Fitting an antibody to a charged face of a heavy-metal-associated domain

Lysine and arginine pose a double problem for a binder: their charged tips need polar partners once water is displaced, while their long hydrocarbon stems favor nonpolar cover. This site, a largely helical surface on a heavy-metal-associated domain-containing protein from Verrucomicrobiota, is rich in both.

Target sequence: METNLQNDGTETRRIGIAGMTCEKCVRRVEKALRGVDGVRDVQVDLNSAVATVRFETARTNIASLHEALLQSGYRPSAEMPV

Starting antibody Fv: VH: EVKLVESGGDLVKPGGSLKLSCAASGFTFSEYWMSWVRQTPDKRLEWVATIIESGSSTYYPDSVKGRFTISRDNAKNTLYLQIDSLKSEDTAIYFCARDDVTEGLDYWGQGTSVTVSS VL: DIVMTQSPATLSVTPGDRVSLSCRASQTIVIFVHWYQQKSHESPRLLIKFASTLASGIPSRFSGSGSGSDFTLSINSVEPEDVGVYYCQNDIGEPITFGGGTKLEIK

This is the structural model for those sequences.
Amino acid sequence: METNLQNDGTETRRIGIAGMTCEKCVRRVEKALRGVDGVRDVQVDLNSAVATVRFETARTNIASLHEALLQSGYRPSAEMPV
Amino acid sequence: EVKLVESGGDLVKPGGSLKLSCAASGFTFSEYWMSWVRQTPDKRLEWVATIIESGSSTYYPDSVKGRFTISRDNAKNTLYLQIDSLKSEDTAIYFCARDDVTEGLDYWGQGTSVTVSS
Amino acid sequence: DIVMTQSPATLSVTPGDRVSLSCRASQTIVIFVHWYQQKSHESPRLLIKFASTLASGIPSRFSGSGSGSDFTLSINSVEPEDVGVYYCQNDIGEPITFGGGTKLEIK
């Protein structure tokens, strides 16, 4: 688990994504996460199946990001790539 | 209003080639994936090509791979489908469709008819 | 390729009836299925996206349900204007595949 609280009021988290196997999946995950109020940046790596998300801690949290993924058809993984 | 207008369908002989066009308006064309879907005479729908926003990646089913080429000109808001080595099974109405990753194929054109006959 | 199987092939109904159209995928596609309506001499129209979300401008009498491999399109009170062919579409990944369609007609 990697957590980084930055001086601009944001935190960066890495979220493993089950079932992300194609470029369309990557785009769906990116859109779901970017749609959460307070998200500042999203990078999704298909090869590692990890989304890296920077968000404003005053506006959202990891649970809201997980919920957005679940609503879009993707389950956060119990294992996080190192 | 989102509008997609296909053109270029024709009667062609087996082994021939044809280029279809789809003129897009009413939306920011360069922000969307686009797809071609054909409807054969038995009314079945068959996806035949998809292209991403920039045109740098394209996708095809095995049935047309190597013979069909999807392309786009974002400056002209136009989608294309080049169909080579035409076969009788390519006879269909060809639709262009806006492929919104989170919305499915949310807008379709009226279609253009391709008939392959000797 | 994921095969999408629709049943019945034809459904004849009376206006006001509640109807259900079935679509089965040959393997799990989670919720990545869309439904389209095609009326005579028209292009397909998106009705339902992602198994259950109503597309913009679609009347509330239409609904979708299911997940995994079994999906249903329901019309809670059929109108005469609903005559047409209904297609389900797999969209989990490449290749995109469509069901064979269910023709809805009025008796």
């Amino acid at each position: 688990m990697e957590t980084n609280l930055q001086n601009d009021g944001t935190e960066t988290r890495r979220i493993g994504i089950a079932g992300m196997t194609c470029e369309k999946c990557v785009r769906r995950v990116e859109k779901a996460l970017r749609g959460v109020d307070g998200v500042r940046d999203v990078q999704v790596d298909l090869n590692s199946a990890v989304a890296t998300v920077r968000f404003e801690t005053a506006r959202t949290n990891i649970a809201s990001l997980h919920e957005a993924l679940l609503q879009s058809g993707y389950r956060p993984s119990a294992e996080m790539p190192v | 209003e989102v509008k997609l207008v296909e053109s270029g369908g024709d009667l062609v002989k087996p082994g021939g080639s044809l280029k279809l066009s789809c003129a897009a308006s009413g939306f920011t064309f360069s922000e969307y994936w686009m797809s071609w879907v054909r409807q054969t005479p038995d009314k079945r729908l068959e996806w035949v090509a998809t292209i991403i926003e920039s045109g740098s990646s394209t996708y095809y089913p095995d049935s047309v791979k190597g013979r069909f080429t999807i392309s786009r000109d974002n400056a002209k808001n136009t989608l294309y489908l080049q169909i080579d080595s035409l076969k009788s099974e390519d006879t269909a109405i060809y639709f262009c469709a806006r492929d919104d990753v989170t919305e499915g194929l949310d807008y379709w054109g009226q279609g253009t008819s391709v008939t392959v006959s000797s | 390729d994921i095969v999408m199987t629709q049943s019945p092939a034809t459904l004849s109904v009376t206006p006001g009836d509640r109807v259900s159209l079935s679509c089965r995928a040959s393997q799990t596609i989670v919720i990545f299925v869309h439904w389209y309506q095609q009326k005579s001499h028209e292009s397909p129209r998106l009705l339902i996206k992602f198994a259950s979300t109503l597309a913009s401008g679609i009347p509330s009498r239409f609904s979708g349900s299911g997940s995994g491999s079994d999906f249903t399109l329901s019309i809670n009170s059929v109108e005469p204007e609903d005559v047409g062919v209904y297609y389900c579409q797999n969209d989990i990944g490449e290749p995109i595949t469509f069901g064979g369609g269910t023709k809805l007609e009025i008796k």

All structures and outcomes here are model predictions, not laboratory measurements. Antibody residues carry H: or L: for the heavy or light chain and are numbered sequentially along each; target residues have no prefix.

At the start, H:Asp99 and L:Asp91 form salt bridges with Lys24, L:Asp91 also pairs with Arg28, and H:Glu53 pairs with Arg27. H:Trp33, H:Val101, L:Phe32 and L:Phe50 supply nonpolar cover. Each variant is compared with the reference, the best design so far, whose substitutions it inherits.

1. Changing L:phenylalanine 50 to glycine puts the variant behind in the prediction. The ring in CDR-L2 rests against Arg28 in the reference, whereas the variant cannot be placed reliably on the target. Glycine probably leaves the arginine uncovered and may also loosen the loop.

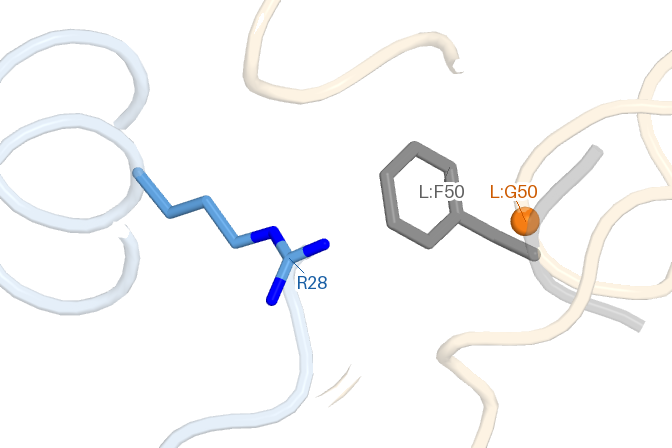
L:phenylalanine 50 to glycine beside Arg28, with the old side chain gray, the new residue orange and target residues blue. These views use one predicted model apiece and draw its polar contacts as dashes; only those that persist from model to model count as bonds in the text.

2. With H:aspartate 100 to asparagine, L:phenylalanine 32 to tyrosine and L:isoleucine 96 to aspartate, the variant comes out far behind. In the reference, L:Phe32 lies against Arg28, Gly73 and Tyr74, L:Ile96 grazes Lys24, and H:Asp100 has no lasting contact. The new binding mode is uncertain. An added hydroxyl might crowd the ring's niche, but no substitution is isolated.

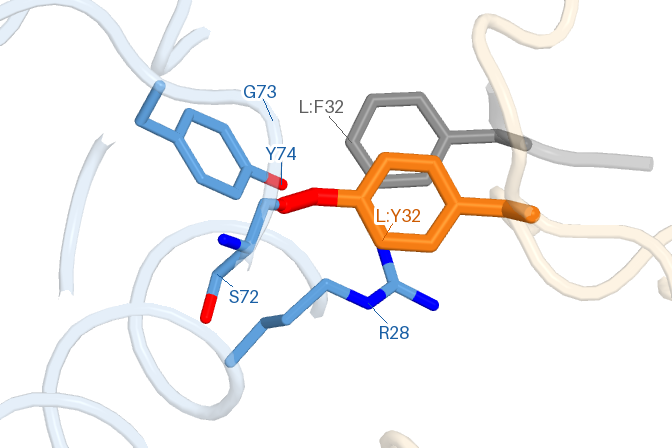
L:phenylalanine 32 to tyrosine near Arg28, Gly73 and Tyr74.

3. Combining H:threonine 102 to serine with L:aspartate 91 to serine leaves the design well behind. H:Thr102 touches and hydrogen-bonds to Lys31, while L:Asp91 in CDR-L3 pairs with Lys24 and Arg28 and adds a backbone hydrogen bond to the latter. No dependable complex emerges. Serine preserves the hydroxyl at 102 but removes the charge at 91, plausibly the greater loss.

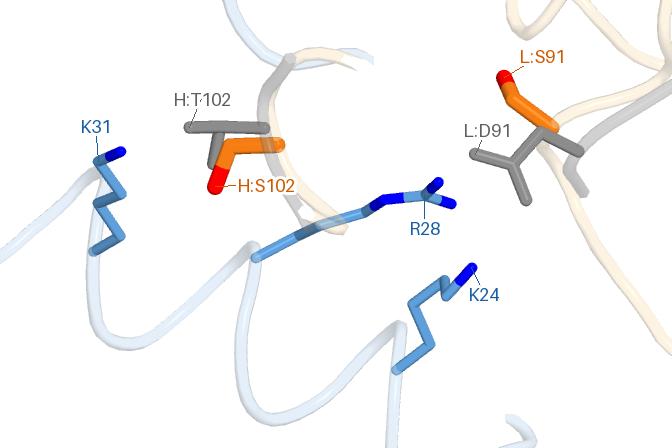
H:threonine 102 to serine and L:aspartate 91 to serine, overlaid on the reference pose with Lys24, Arg28 and Lys31.

4. The variant carrying H:aspartate 99 to glutamate, H:valine 101 to aspartate and L:phenylalanine 32 to glutamine falls behind, with no settled placement. It lengthens an acid paired with Lys24, puts charge where valine covers Lys24 and Arg27, and removes the ring beside Arg28. Extra negative charge may be a poor trade for nonpolar cover, even on a basic surface.

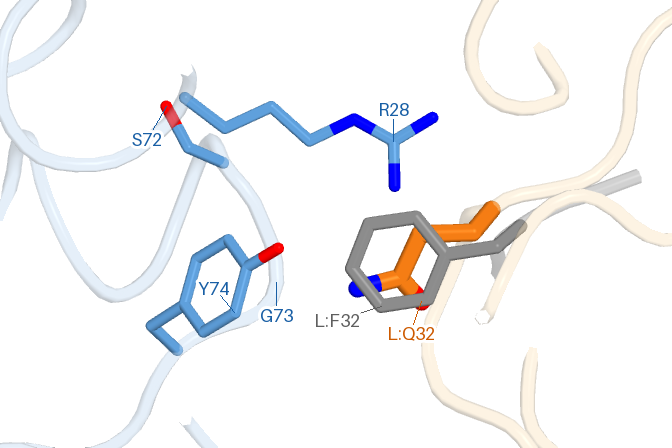
L:phenylalanine 32 to glutamine near Arg28, Gly73 and Tyr74.

5. Together, H:tryptophan 33 to phenylalanine, L:glutamate 94 to serine and L:isoleucine 96 to glutamate come out ahead in the prediction. The smaller ring in CDR-H1 still meets Glu23, Lys24 and Arg27, and H:Ile52 now reaches Glu23. L:Glu96 forms a salt bridge with Lys24, which isoleucine only brushes; position 94 has no steady contact either way. The new ion pair is a plausible contributor, though the credit cannot be divided. This variant becomes the reference.

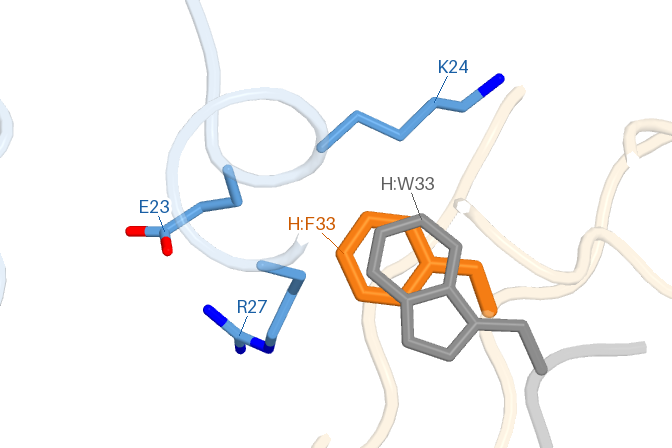
H:tryptophan 33 to phenylalanine beside Glu23, Lys24 and Arg27.

6. Substituting H:tyrosine 59 to phenylalanine, L:isoleucine 31 to valine and L:aspartate 91 to serine sends the design far behind. In the reference, H:Tyr59 leans on Cys22 and hydrogen-bonds to the Glu23 backbone, and L:Ile31 touches Gly73. The variant's position is unresolved. It lacks both the tyrosine hydroxyl and the carboxylate serving Lys24 and Arg28, and either could matter.

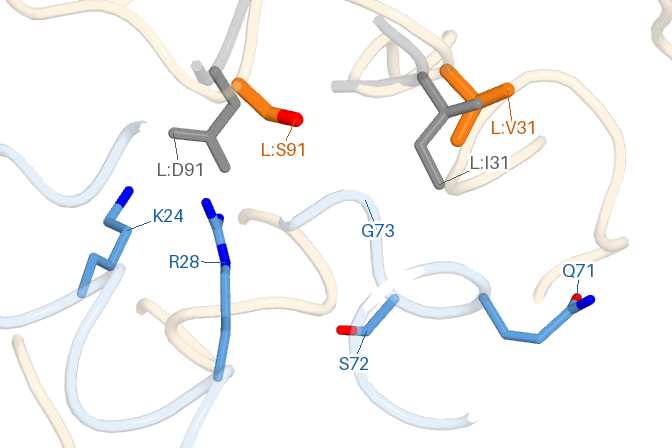
L:aspartate 91 to serine and L:isoleucine 31 to valine, overlaid on the reference pose with Lys24, Arg28 and Gly73.

7. On its own, H:glutamate 53 to leucine comes out behind. The salt bridge from CDR-H2 to Arg27 gives way to a glancing contact, and the hydrogen bond between H:Thr102 and Lys31 also disappears. This position appears to serve the arginine's charged tip, which leucine cannot satisfy.

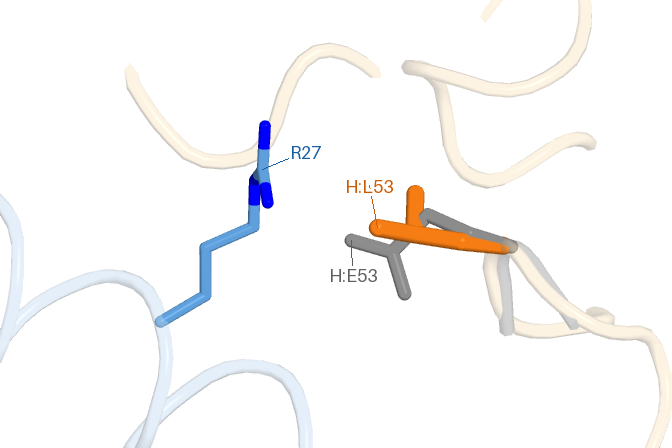
H:glutamate 53 to leucine beside Arg27.

8. The single substitution H:phenylalanine 33 to isoleucine lands far behind in the prediction. The ring spans Glu23, Lys24 and Arg27, whereas the isoleucine variant yields no trustworthy complex. Both side chains are hydrophobic, so the broad, flat shape of the ring is probably what counts.

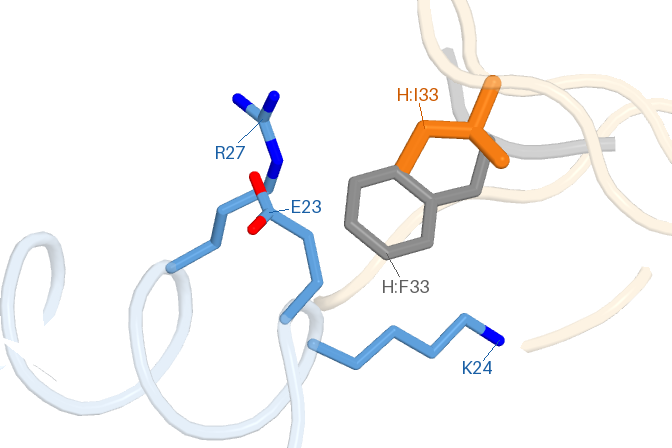
H:phenylalanine 33 to isoleucine beside Glu23, Lys24 and Arg27.

9. Pairing L:phenylalanine 50 to isoleucine with L:aspartate 91 to threonine puts the variant a long way behind, without a reliable placement. Both original residues engage Arg28, one with a ring and one with a charge. Threonine can hydrogen-bond but cannot balance Arg28 or Lys24, so the arginine likely loses cover and a counterion together.

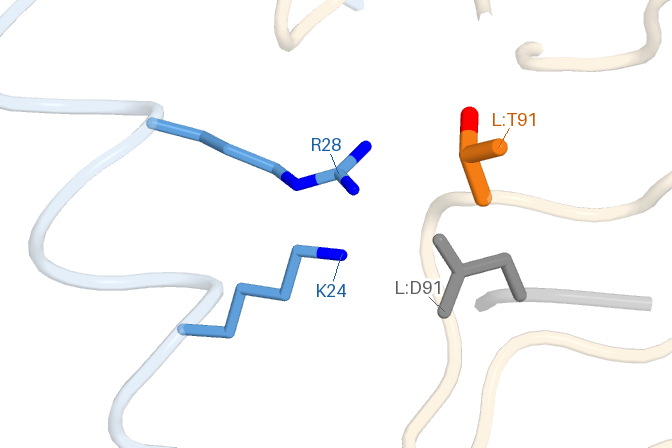
L:aspartate 91 to threonine near Lys24 and Arg28.

10. With H:phenylalanine 33 to tyrosine, H:isoleucine 52 to phenylalanine and L:aspartate 91 to leucine, the prediction trails by a wide margin. The heavy-chain substitutions enlarge residues touching Glu23, while leucine puts hydrocarbon where an acid meets Lys24 and Arg28. The binding mode is unclear; crowding and unpaired charge are both possible causes.

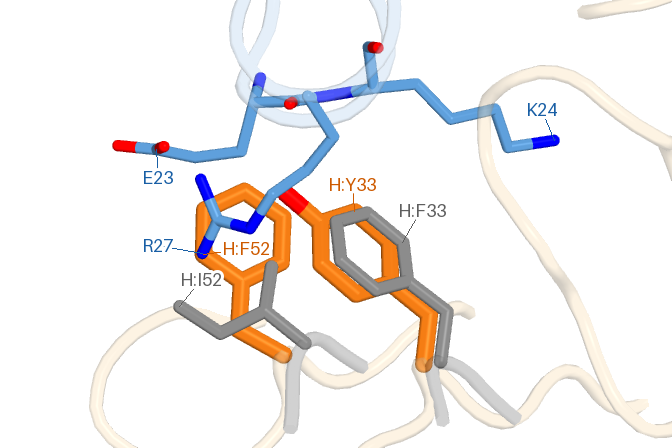
H:phenylalanine 33 to tyrosine and H:isoleucine 52 to phenylalanine, overlaid on the reference pose with Glu23, Lys24 and Arg27.

11. The combination of H:aspartate 99 to tyrosine, H:valine 101 to isoleucine and L:phenylalanine 50 to lysine comes out far behind and cannot be positioned with confidence. It removes an acidic partner of Lys24, enlarges the CDR-H3 valine nestled against Lys24, Arg27 and Arg28, and replaces the ring on Arg28 with a positive charge. The shift in charge probably suits this basic patch poorly.

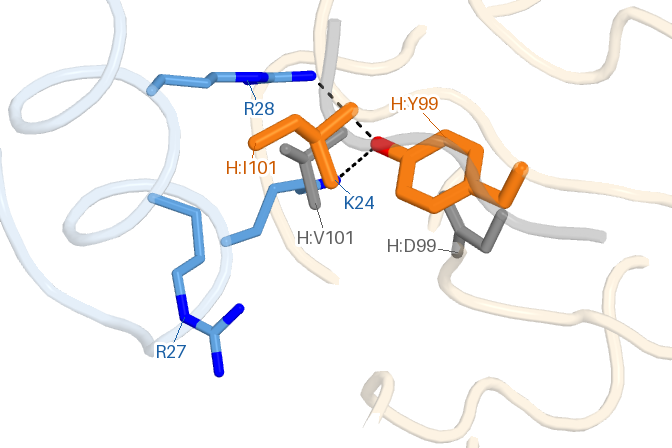
H:valine 101 to isoleucine and H:aspartate 99 to tyrosine near Lys24, Arg27 and Arg28.

12. Changing H:phenylalanine 33 to asparagine, H:threonine 102 to aspartate and L:isoleucine 31 to serine leaves the variant well behind. The original residues touch Glu23, Lys24 and Arg27, Lys31, and Gly73, respectively; the new contacts are uncertain. Aspartate could in principle pair with Lys31, but losing the ring at 33, already costly in variant 8, may outweigh any benefit.

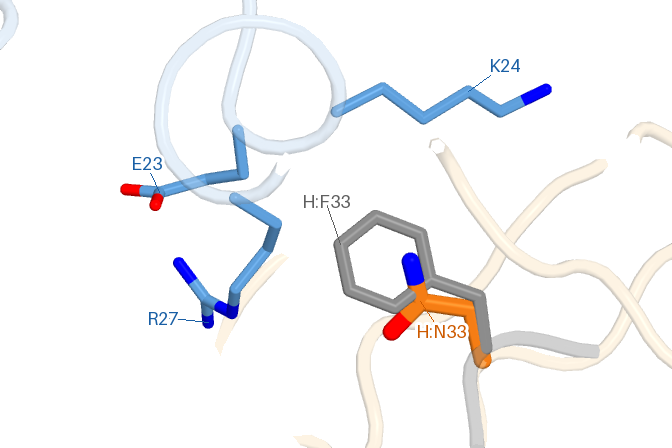
H:phenylalanine 33 to asparagine, overlaid on the reference pose with Glu23, Lys24 and Arg27.

13. Alone, H:serine 57 to threonine moves ahead in the prediction. Either residue only skims Glu23 from CDR-H2, so the contacts do not explain the gain. The added methyl group might steady the loop. H:Thr57 joins the reference.

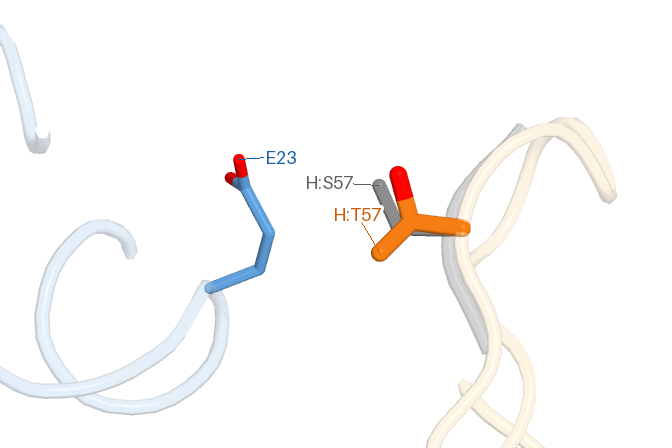
H:serine 57 to threonine near Glu23.

14. The variant with L:threonine 53 to serine and L:proline 95 to leucine comes out ahead. Neither position holds a steady target contact before or after, but neighboring L:Ser94 now touches Cys22. Releasing proline's backbone constraint may let CDR-L3 settle closer, though the substitutions are not tested apart. Both are carried forward.

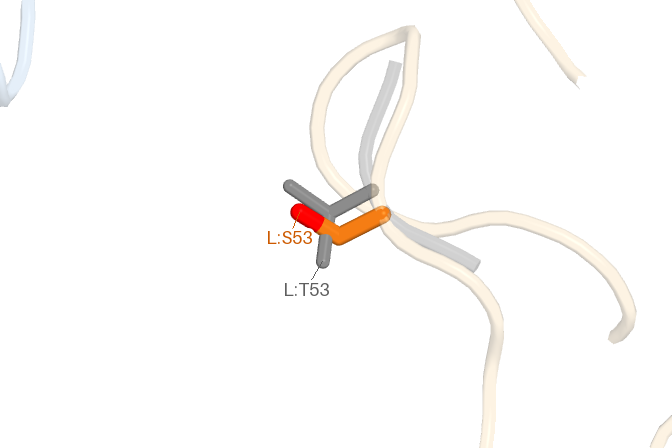
L:threonine 53 to serine, with no target residue close enough to be drawn.

15. Together, H:isoleucine 52 to glutamate, H:glutamate 53 to arginine and H:tyrosine 59 to aspartate fall behind the reference. H:Arg53 still touches Arg27, but like charges now replace the salt bridge. The new acids abandon the contacts with Glu23 and Cys22, perhaps repelled by Glu23. Although H:Thr57 gains contact with Glu23, L:Val30 leaves Gly73, L:Phe50 leaves Arg28 and L:Ser94 leaves Cys22, suggesting that the whole antibody shifts.

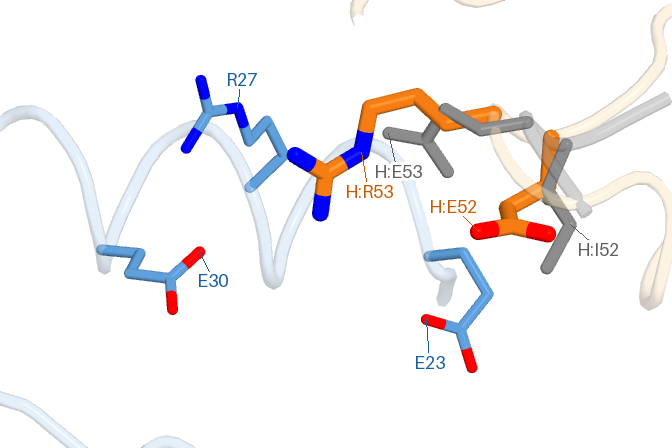
H:glutamate 53 to arginine and H:isoleucine 52 to glutamate near Glu23, Arg27 and Glu30.

16. By itself, H:phenylalanine 33 to leucine comes out far behind. Leucine keeps contact with Lys24 but no longer reaches Glu23 or Arg27. As with isoleucine, a branched aliphatic side chain seems unable to cover the span of an aromatic ring.

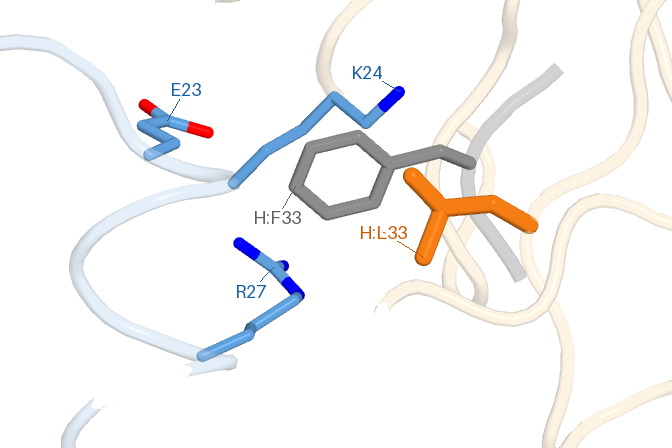
H:phenylalanine 33 to leucine beside Glu23, Lys24 and Arg27.

17. Combining H:phenylalanine 33 to leucine, H:isoleucine 52 to threonine and H:aspartate 99 to glycine drops the design far behind, with no credible placement. Beyond the ring, it trims the side chain against Glu23 and deletes an acid paired with Lys24. Leucine alone is already very costly, so little can be inferred about the other substitutions.

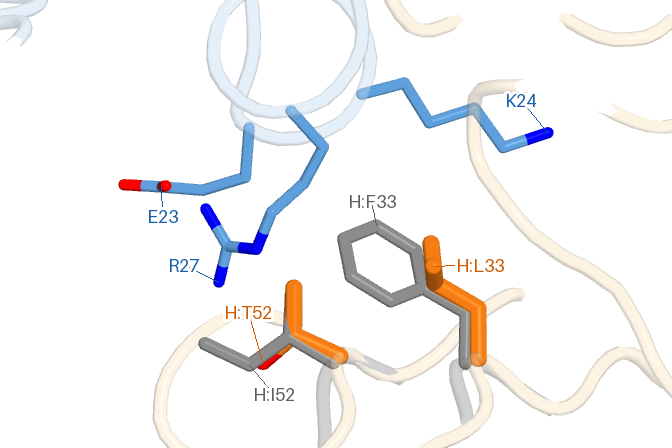
H:phenylalanine 33 to leucine and H:isoleucine 52 to threonine, overlaid on the reference pose with Glu23, Lys24 and Arg27.

18. With H:phenylalanine 33 to tyrosine, H:tyrosine 59 to isoleucine and L:phenylalanine 50 to leucine, the variant is far behind in the prediction, and its binding mode is undetermined. Position 33 stays aromatic, but the rings against Cys22 and Arg28 are gone, along with the hydroxyl available to the Glu23 backbone. Those losses could suffice, so tyrosine at 33 cannot be judged separately.

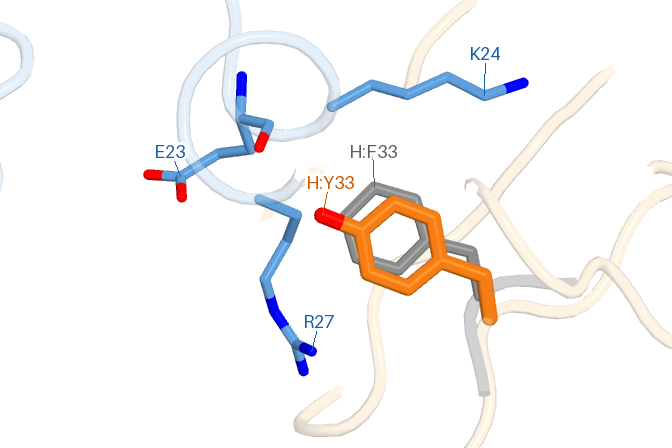
H:phenylalanine 33 to tyrosine beside Glu23, Lys24 and Arg27.

The best design is variant 14, which carries H:Phe33, H:Thr57, L:Ser53, L:Ser94, L:Leu95 and L:Glu96. It comes out far ahead of the start in the prediction, with a moderately confident modelled interface.

Final antibody Fv: VH: EVKLVESGGDLVKPGGSLKLSCAASGFTFSEYFMSWVRQTPDKRLEWVATIIESGSTTYYPDSVKGRFTISRDNAKNTLYLQIDSLKSEDTAIYFCARDDVTEGLDYWGQGTSVTVSS VL: DIVMTQSPATLSVTPGDRVSLSCRASQTIVIFVHWYQQKSHESPRLLIKFASSLASGIPSRFSGSGSGSDFTLSINSVEPEDVGVYYCQNDIGSLETFGGGTKLEIK

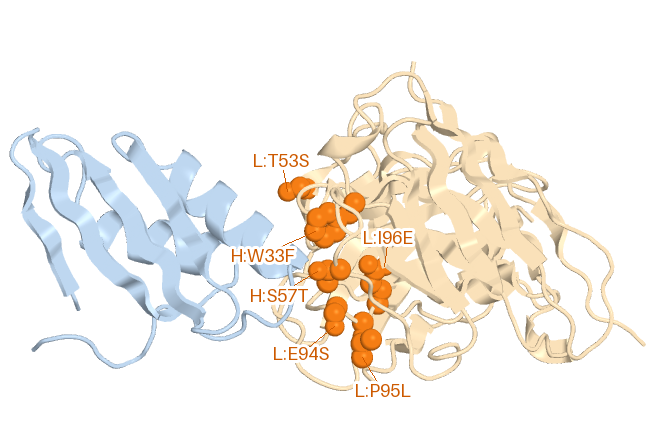
The final complex, with the target pale blue, the antibody pale orange and side chains that differ from the start as orange spheres.

The predictions favor precisely placed acids at the basic tips: H:Asp99, L:Asp91 and L:Glu96 around Lys24, L:Asp91 at Arg28, and H:Glu53 at Arg27. Every variant replacing L:Asp91 falls far behind, although none changes it alone.

They also favor nonpolar cover, most clearly an aromatic ring at H:33 across Glu23, Lys24 and Arg27, and L:Phe50 against Arg28. The best design keeps L:Phe32 over Arg28, Gly73 and Tyr74, and compact H:Val101 against Lys24 and Arg27. At the margins, H:Ile52 meets Glu23, L:Val30 meets Gly73 and L:Ser94 meets Cys22, while H:Tyr59 and H:Thr102 offer hydrogen bonds to the Glu23 backbone and Lys31.

The predictions argue against aliphatic replacements at H:33, stripping the side chain from L:50 and neutralizing the paired acids. Less directly, they disfavor positive charge facing the arginines and acids in place of nonpolar contacts. With that core preserved, small changes in the surrounding loops can bring further predicted gains.